# Mutations in a minibinder against a sulfite reductase flavoprotein

The target is the sulfite reductase [NADPH] flavoprotein alpha-component from Pseudoalteromonas, possibly a single domain of it.

Target sequence: MKNLSIIVGSQMGSAEYVAEQIQEALVEHDIHATVHEHPVLSEIKDNAWLICTSTHGAGELPDNIQSFASDLAEVAQLTHLTYAVIGLGDSSYDQFNQAAKELDQHLASKGAVKLVDRLEVDAQSEELPEDIALAWLPQLLAKL

Starting binder: NYKEEKIREFFKFLLRKKIEELEKNGEDFFDFVKNDPEYASDLYKEFGHFAKEEKVIEIFGDVLKEALKEVEKKQ

Predicted starting complex, target first:
């Protein structure tokens, strides 16, 4: 059984919902996923992460993940880490998916290994966010 | 239809999480709904372009009414 930490950035709960849908789907693939709704960097022990975050305001991180991101910025290296990122955003705004882009860049800059390209979920899509994420999930599974 | 059912489940999830948060803080969901007129508007913004659809507004209203009835039964 593989272990995955799903790290959620969500202001109103949309990214949390997507993360829980993914967690449920992963059970069928023998992956134990832990959803961190209030992530504390020092408490996350898994070496494989899925970041699932929306963008708030004018390109800001959701409130619940700001402390996690600040702690992450102080870490010198994460060369042991593998990760993927799902960003929830709205392309009608200038700062589309900015929170997810910044977290992705920070992890890569610290030597973490990106498993697949970041998924950019757009609120302008005719498809539901959770359906987009679940359709993408096989790409991540192939690299876990 | 499929899309409407998924949107309904999403709204139920969000309201359940909000009710749990309020109860943890000793706050009443009924009072919260009355005193926060922008909650629905803020929720729609996060749900994206679906919030402009008249049907989505109807679904949220139905889900909210159901949640309020459930809270009243417990009190």

All structures and binding changes here are computed predictions, not laboratory measurements.

## Helix 4 and the contacts around the target's Leu128

The first mutant changed the binder's Lys73 to Ala, at a helix 4 position with no lasting target contact. It was predicted to bind about as well as the starting design and was not kept. Alanine made no contact either, which suggests this site matters little to the interface.

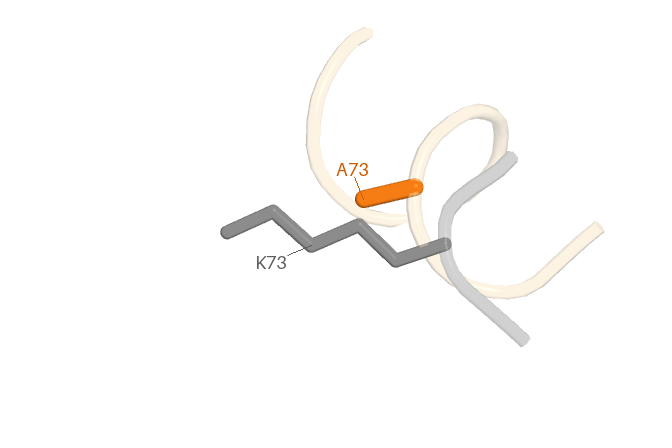
Lys73 to Ala, with the old side chain gray and the new one orange; target residues, blue in the close-ups, are too distant to appear here. Throughout, dashed lines are the polar contacts of just the one model drawn; a bond that most other predictions lack is treated as absent in the text.

Next came Tyr2 to Phe in helix 1, with Phe47 to Trp and Phe50 to Leu in helix 3. Tyr2 had hydrogen-bonded to the target's Asp131, Phe47 had grazed its Leu128, and Phe50 had rested on its Leu128 and Pro129. This mutant was predicted to bind worse, and had no reliable pose. Losing the hydroxyl, crowding position 47 or removing the ring at 50 could each have contributed.

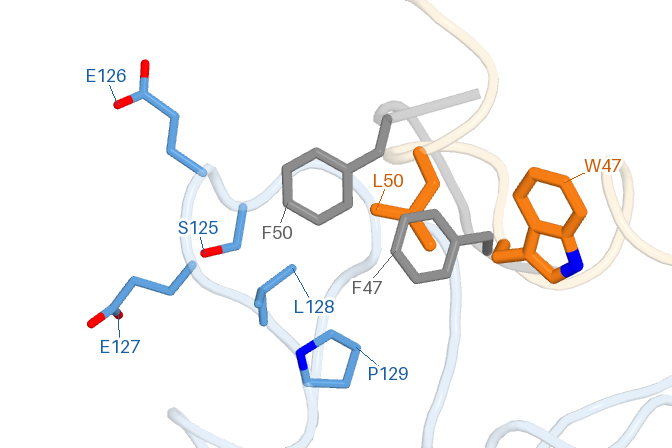
Phe50 to Leu and Phe47 to Trp beside the target's Ser125 to Pro129.

## The target's Met12 loop and its surroundings

Leu14 to Ile and Lys18 to Gln in helix 1 were combined with Asp42 to Glu in helix 3. Leu14 had lain against the target's Gly13, Lys18 had no steady partner, and Asp42 had just reached the target's Met12. The result was predicted to bind better, and all three mutations were carried forward in the best design so far. Ile14 still covered Gly13, Gln18 hydrogen-bonded to the Met12 backbone, and the longer Glu42 packed against Met12. A closer grip on this loop may have outweighed the binder's Lys17 losing its salt bridge to the target's Glu20.

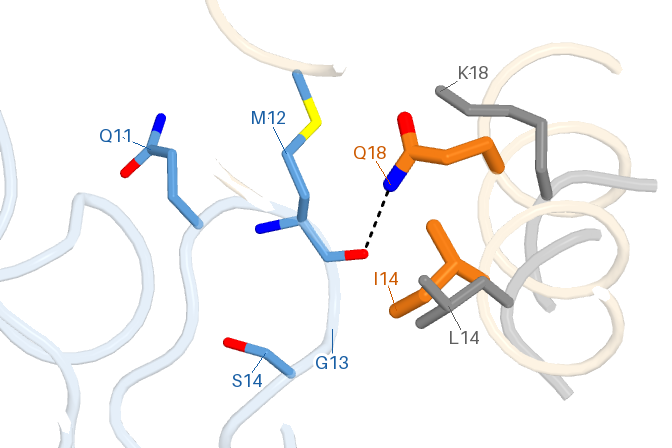
Leu14 to Ile and Lys18 to Gln beside the target's Gln11, Met12, Gly13 and Ser14.

The following mutant carried Lys3 to Gln, Ile14 to Val and Phe50 to Met. On the target, Lys3 had formed a salt bridge and backbone hydrogen bond with Glu126 and touched Leu128, Ile14 had covered Gly13, and Phe50 had contacted Tyr17 and Pro129. It was predicted to bind worse than the best design so far. Gln3 retained only Leu128, while Val14 and Met50 merely brushed the surface, so looser packing and lost polar contacts may share the blame.

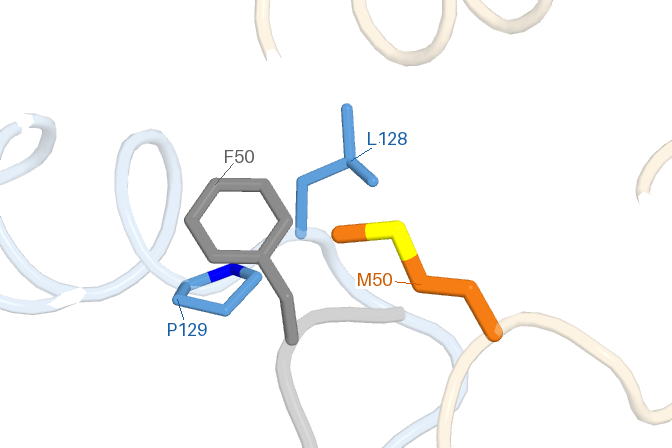
Phe50 to Met near the target's Leu128 and Pro129, with the old binder laid onto the new pose.

Ile7 to Leu and Glu9 to Asp in helix 1 accompanied Tyr39 to Arg in helix 3. Ile7 had packed on the target's Leu128, Glu9 had skimmed its Tyr17, and Tyr39 had leaned on its Met12. Together they gave a binder predicted to bind far worse. Leu7 and Asp9 kept similar contacts, but Arg39 left Met12, and the binder's Lys3 came off Leu128. Replacing a ring with a charge beside the hydrophobic methionine is a plausible cause, though it was not isolated.

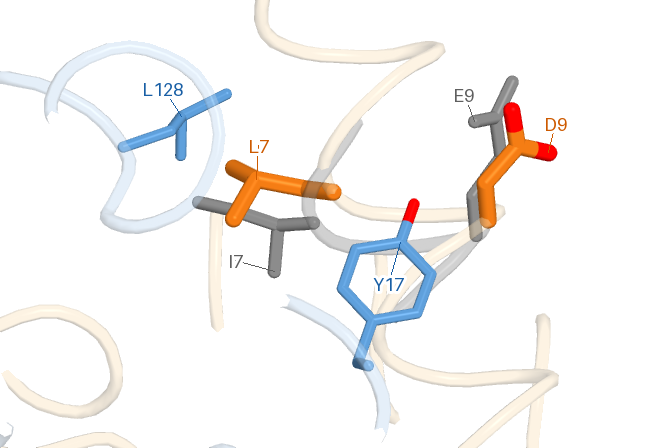
Ile7 to Leu and Glu9 to Asp with the target's Tyr17 and Leu128.

Glu46 to Tyr was tried alone. This helix 3 glutamate had packed on the target's Met12 and Ser14, hydrogen-bonding to the Ser14 side chain and the backbone of Gly13 and Ser14. The mutant was predicted to bind far worse. Tyr46 touched the target's Ser14 and Pro129 and hydrogen-bonded to its Glu130, but the bonds to the loop were gone. A carboxylate can accept hydrogen bonds from several backbone NH groups at once, a role tyrosine probably could not fill.

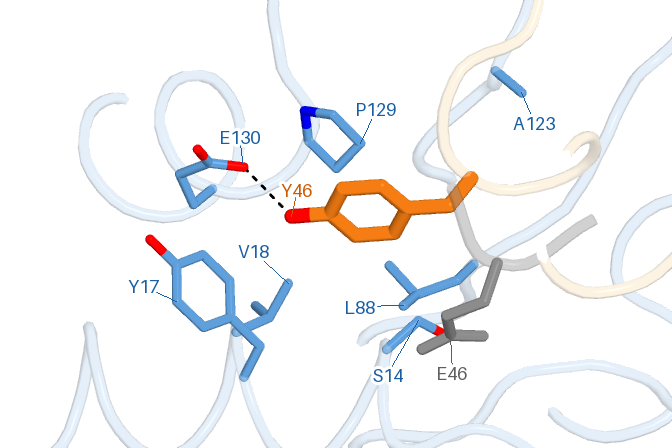
Glu46 to Tyr near the target's Ser14, Pro129 and Glu130, with the old binder laid onto the new pose.

## Helix 3 and the target's Tyr17 helix

Another mutant joined Lys3 to Leu, His49 to Ser and Phe50 to Tyr. Lys3 had engaged the target's Glu126 and Leu128, His49 its Asp90 and Tyr93, and Phe50 its Tyr17 and Pro129. Predicted binding was about unchanged, and the mutant was set aside. Tyr50 hydrogen-bonded to the target's Glu130, Ser49 shifted to its Ala123 and Pro129, and Leu3 kept only its Leu128. The binder's Lys6 and Lys52 gained polar contacts while its Ile7 lost packing, so gains and losses may have cancelled.

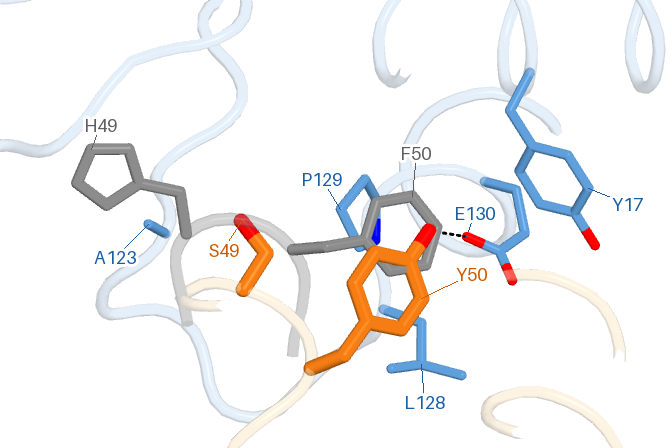
Phe50 to Tyr and His49 to Ser near the target's Ala123, Pro129 and Glu130, with the old binder laid onto the new pose.

Tyr39 to Asp, on its own, replaced the ring lying against the target's Met12. This binder was predicted to bind far worse. Like arginine before it, aspartate made no lasting target contact. With either charge faring badly, the likely requirement here is hydrophobic cover for the methionine.

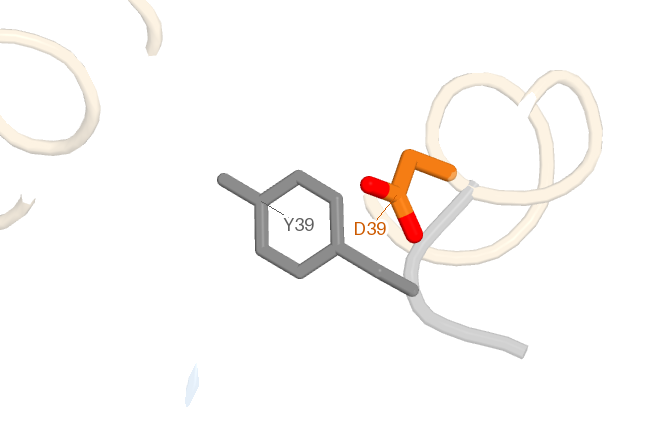
Tyr39 to Asp, with the old binder laid onto the new pose and no target residue near enough to draw.

Glu9 to Ser, Phe13 to Met and Glu42 to Asp came together. Glu9 had grazed the target's Tyr17, Phe13 in helix 1 had spanned its Glu16, Tyr17 and Glu20, and Glu42 had touched its Met12. The combination was predicted to bind far worse, with no dependable placement on the target. Flexible methionine may be a poor substitute for a flat ring across that helix, but the other mutations could also be responsible.

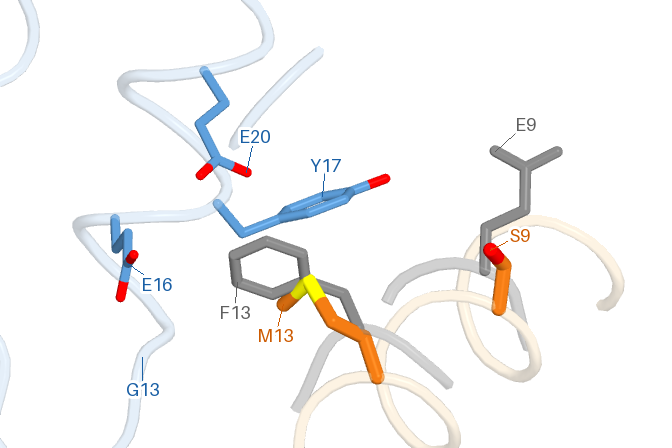
Phe13 to Met and Glu9 to Ser beside the target's Gly13, Glu16, Tyr17 and Glu20.

The next set was Phe13 to Lys, Lys17 to Leu and Phe50 to Ser. Both phenylalanines had packed on the target's Tyr17, among other residues, and Lys17 had formed salt bridges with its Glu16 and Glu37. The mutant was predicted to bind far worse, and its pose was uncertain. Removing both rings and a well-matched charge probably stripped away too much of the interface.

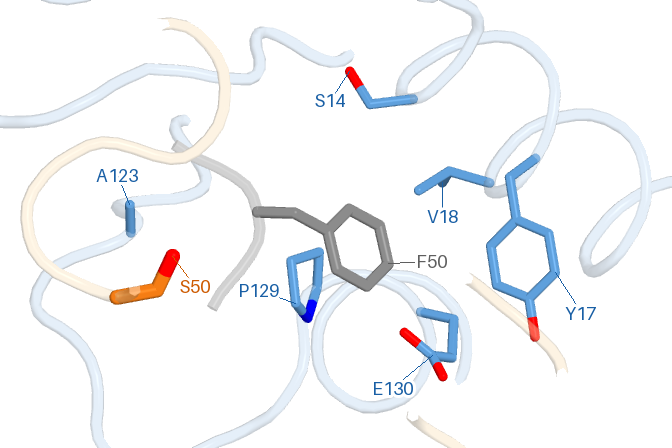
Phe50 to Ser near the target's Tyr17, Pro129 and Glu130, with the mutant laid onto the earlier design's pose.

Tyr39 to Phe and Phe50 to Tyr were then combined with Asp62 to Glu in helix 4. Tyr39 had contacted the target's Met12, Phe50 its Tyr17 and Pro129, and Asp62 nothing steadily. Predicted to bind better, this mutant became the best design so far, with all three mutations retained. Phe39 stayed on Met12 and Glu62 remained off the target. Tyr50 added packing on the target's Leu128 and Glu130 and a hydrogen bond to Glu130. The binder's Glu46 gained a bond to the Met12 backbone, although its Lys3 and Ile7 lost contacts. Tyrosine plausibly suits a hydrophobic patch with an acidic rim, but its earlier appearance brought no net gain, so it cannot take sole credit.

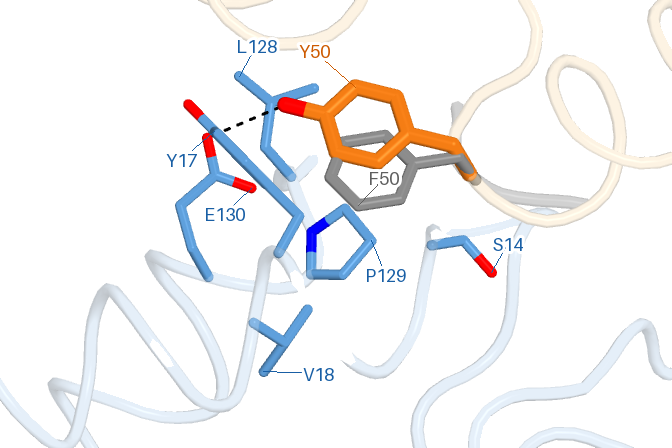
Phe50 to Tyr among the target's Tyr17, Leu128, Pro129 and Glu130.

## Helix 1 and the end of helix 3

Glu9 to Met and Phe10 to Tyr in helix 1 were tested with Lys52 to Met in the loop after helix 3. On the target, Glu9 had brushed Tyr17, Phe10 had packed on Ser14 and Tyr17, and Lys52 had paired with Asp90 while touching Ala123 and Gln124. The mutant was predicted to bind far worse. Met9 and Tyr10 kept their predecessors' contacts, but Met52 had none, and the binder's Glu46 lost backbone bonds to the target's Gly13 and Ser14. The missing salt bridge and the disturbed loop contacts are both plausible causes.

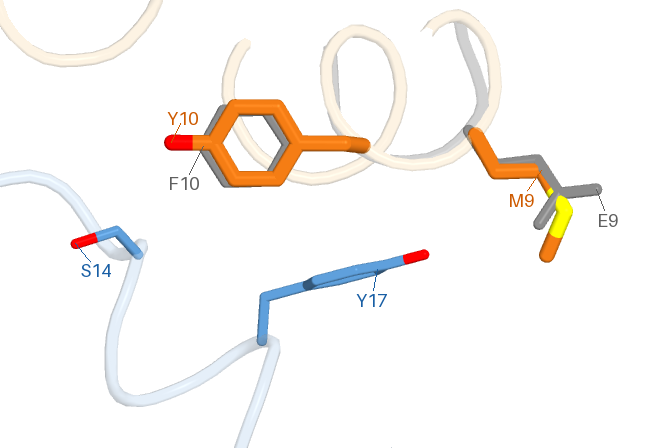
Phe10 to Tyr and Glu9 to Met beside the target's Ser14 and Tyr17.

Phe13 to Leu, Tyr50 to Gln and Ala51 to Ile followed. Phe13 had covered the target's Glu16, Tyr17 and Glu20, Tyr50 had bridged its Tyr17 and Leu128 to Glu130, and the loop residue Ala51 had grazed its Ala123 and Leu128. This design was predicted to bind far worse and could not be placed with confidence. Losing both rings again seems a likely reason, perhaps compounded by bulk at 51.

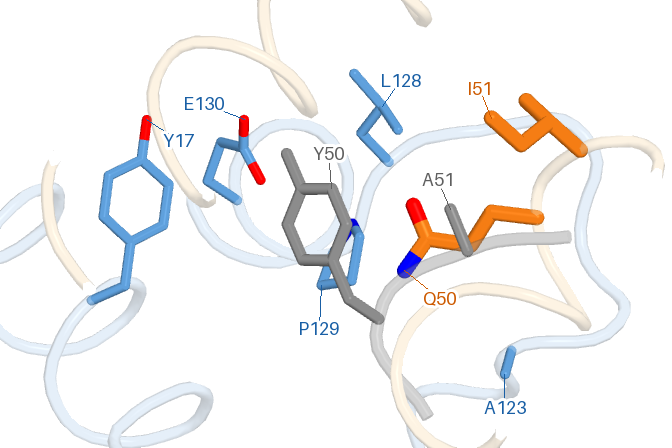
Tyr50 to Gln and Ala51 to Ile near the target's Tyr17, Ala123 and Pro129, with the mutant laid onto the earlier design's pose.

His49 to Asp, a single mutation in helix 3, replaced a side chain that had rested on the target's Tyr93. The mutant was predicted to bind better and became the best design so far. Asp49 lay close to the target's Asp90, where like charges would ordinarily repel, so the contacts do not explain the gain.

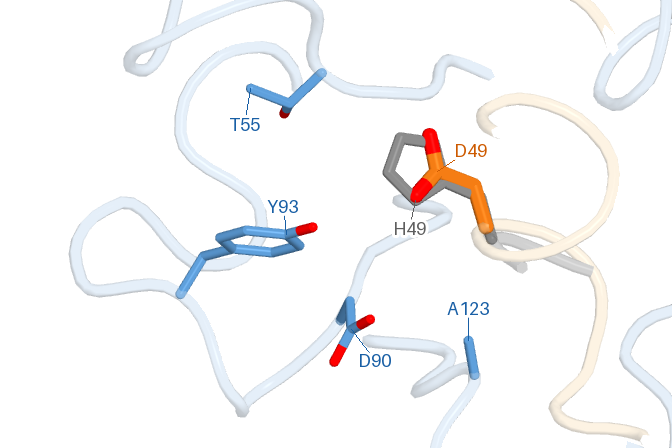
His49 to Asp near the target's Thr55, Asp90, Tyr93 and Ala123.

Glu9 to Pro altered a helix 1 residue that had only skimmed the target's Tyr17. The resulting binder was predicted to bind far worse. Pro9 skimmed it too, but the binder's Glu46 lost backbone bonds to the target's Met12 and Gly13, and its Tyr50 came off Tyr17. Proline may have distorted the helix. However, every mutant altering Glu9 fared badly, so the glutamate itself may also matter.

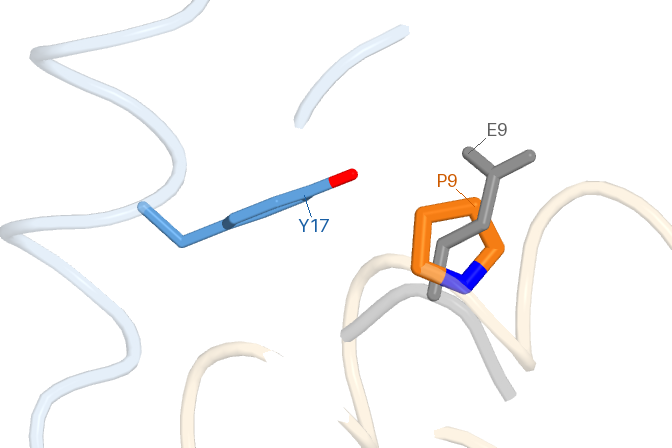
Glu9 to Pro beside the target's Tyr17.

## The binder's body and interface positions in helices 1 and 3

Leu22 to Ala in helix 1 was made with Leu68 to Val and Val71 to Asp in helix 4. None of the old residues had steadily touched the target. The mutant was predicted to bind worse. The replacements made no contact either, so the cost may have come from weaker hydrophobic packing within the binder.

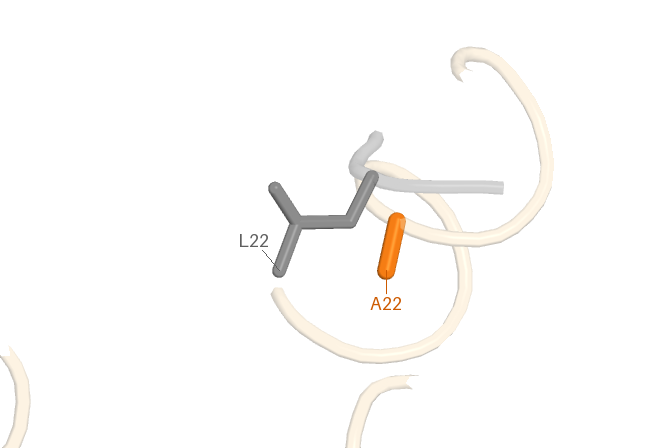
Leu22 to Ala, with no target residue close enough to draw.

Phe10 to Leu, Glu42 to Pro and Leu43 to Gln made up the next mutant. Phe10 had lain on the target's Ser14 and Tyr17, while Glu42 and Leu43 had packed on its Met12, with Glu42 also hydrogen-bonding to its Gln11. It was predicted to bind far worse, with no trustworthy pose. A lost ring, a proline in helix 3 and a more polar neighbor for Met12 could all have hurt.

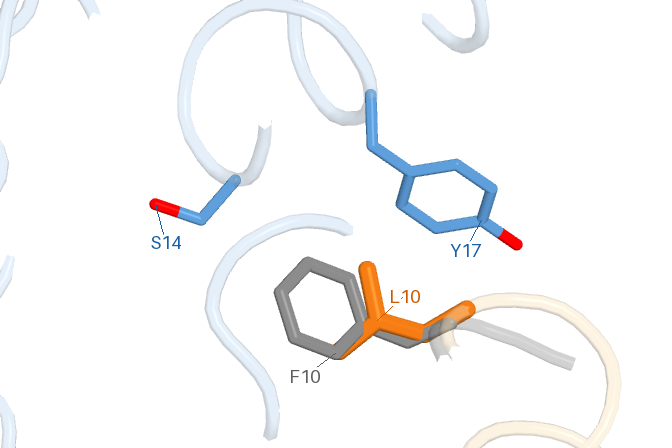
Phe10 to Leu beside the target's Ser14 and Tyr17.

Lys3 to Leu was then tried alone, in a design where the lysine only brushed the target's Glu126 and Leu128. This mutant was predicted to bind worse. Leu3 packed on Leu128, and the binder's Asp49 reached the target's Ala123. However, the binder's Glu46 lost bonds to the target's Met12 and Gly13, and its Tyr50 left the target's Tyr17. Extra packing at the edge may have shifted the binder away from more valuable contacts.

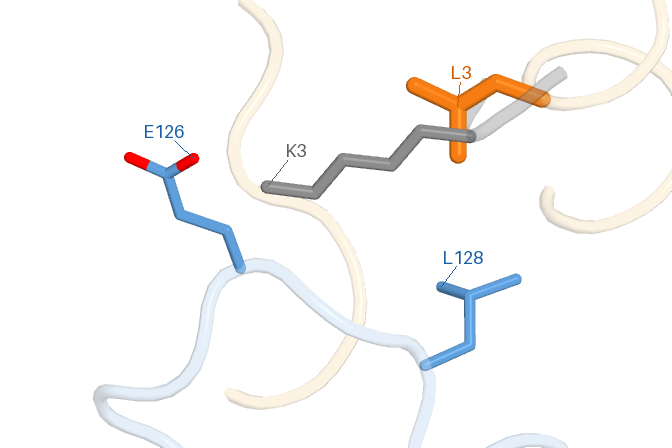
Lys3 to Leu beside the target's Glu126 and Leu128.

Phe13 to Pro was combined with Tyr50 to Trp and Ala51 to Asp. Phe13 and Tyr50 had both packed on the target's Tyr17, Tyr50 had hydrogen-bonded to its Glu130, and Ala51 had sat lightly against its Ala123 and Leu128. The mutant was predicted to bind far worse and lacked a reliable pose. A mid-helix proline, a larger ring and a charge near hydrophobic residues are all possible causes.

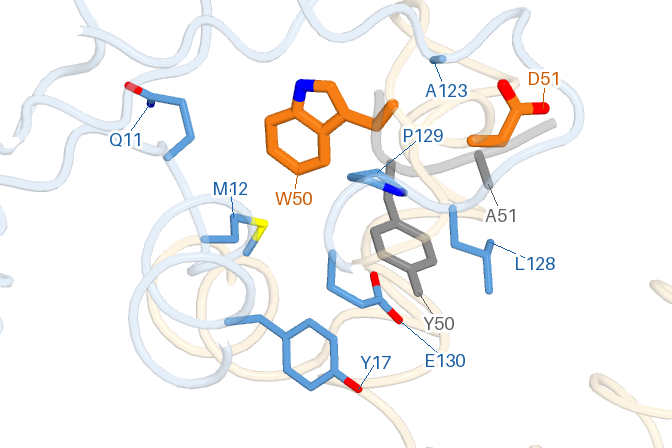
Tyr50 to Trp and Ala51 to Asp near the target's Tyr17, Ala123 and Pro129, with the mutant laid onto the earlier design's pose.

## What the target wants from a binder

The best design overall carried Leu14 to Ile, Lys18 to Gln, Tyr39 to Phe, Asp42 to Glu, His49 to Asp, Phe50 to Tyr and Asp62 to Glu. It was predicted to bind far better than the starting design, with a confidently modelled interface.

Final binder: NYKEEKIREFFKFILRKQIEELEKNGEDFFDFVKNDPEFASELYKEFGDYAKEEKVIEIFGEVLKEALKEVEKKQ

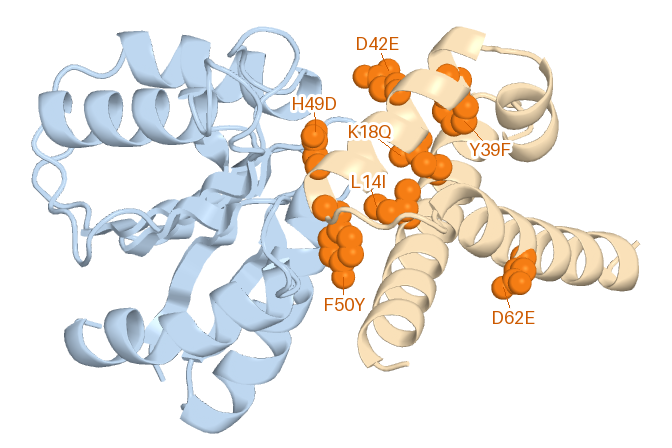
The final complex, with the target pale blue, the binder pale orange and side chains differing from the start as orange spheres.

The predictions favor a binder that surrounds the target's Met12 loop. Glutamate at binder position 46 supplies hydrogen bonds along the backbone from Met12 to Ser14, and an uncharged ring at 39 covers the methionine. Single mutations support both choices. The binder's Ile14, Gln18, Glu42 and Leu43 complete this site.

Around the target's Tyr17, the predictions favor aromatic residues: phenylalanine at binder positions 10 and 13, and tyrosine at 50, whose hydroxyl reaches the target's Glu130. This evidence comes from combined mutations and is less certain. At the acidic rim, the binder's Lys6 paired with the target's Glu130, Lys17 with its Glu16 and Glu37, and Lys52 with its Asp90, while the binder's Tyr2 hydrogen-bonded to the target's Asp131. Aspartate was preferred to histidine at 49, for reasons that remain unclear.

The predictions argue against a charge at 39, tyrosine at 46, leucine at 3, prolines within the contacting helices, and removing the interface rings. They also favor keeping Glu9 and the binder's own hydrophobic residues, even where these make little or no contact with the target.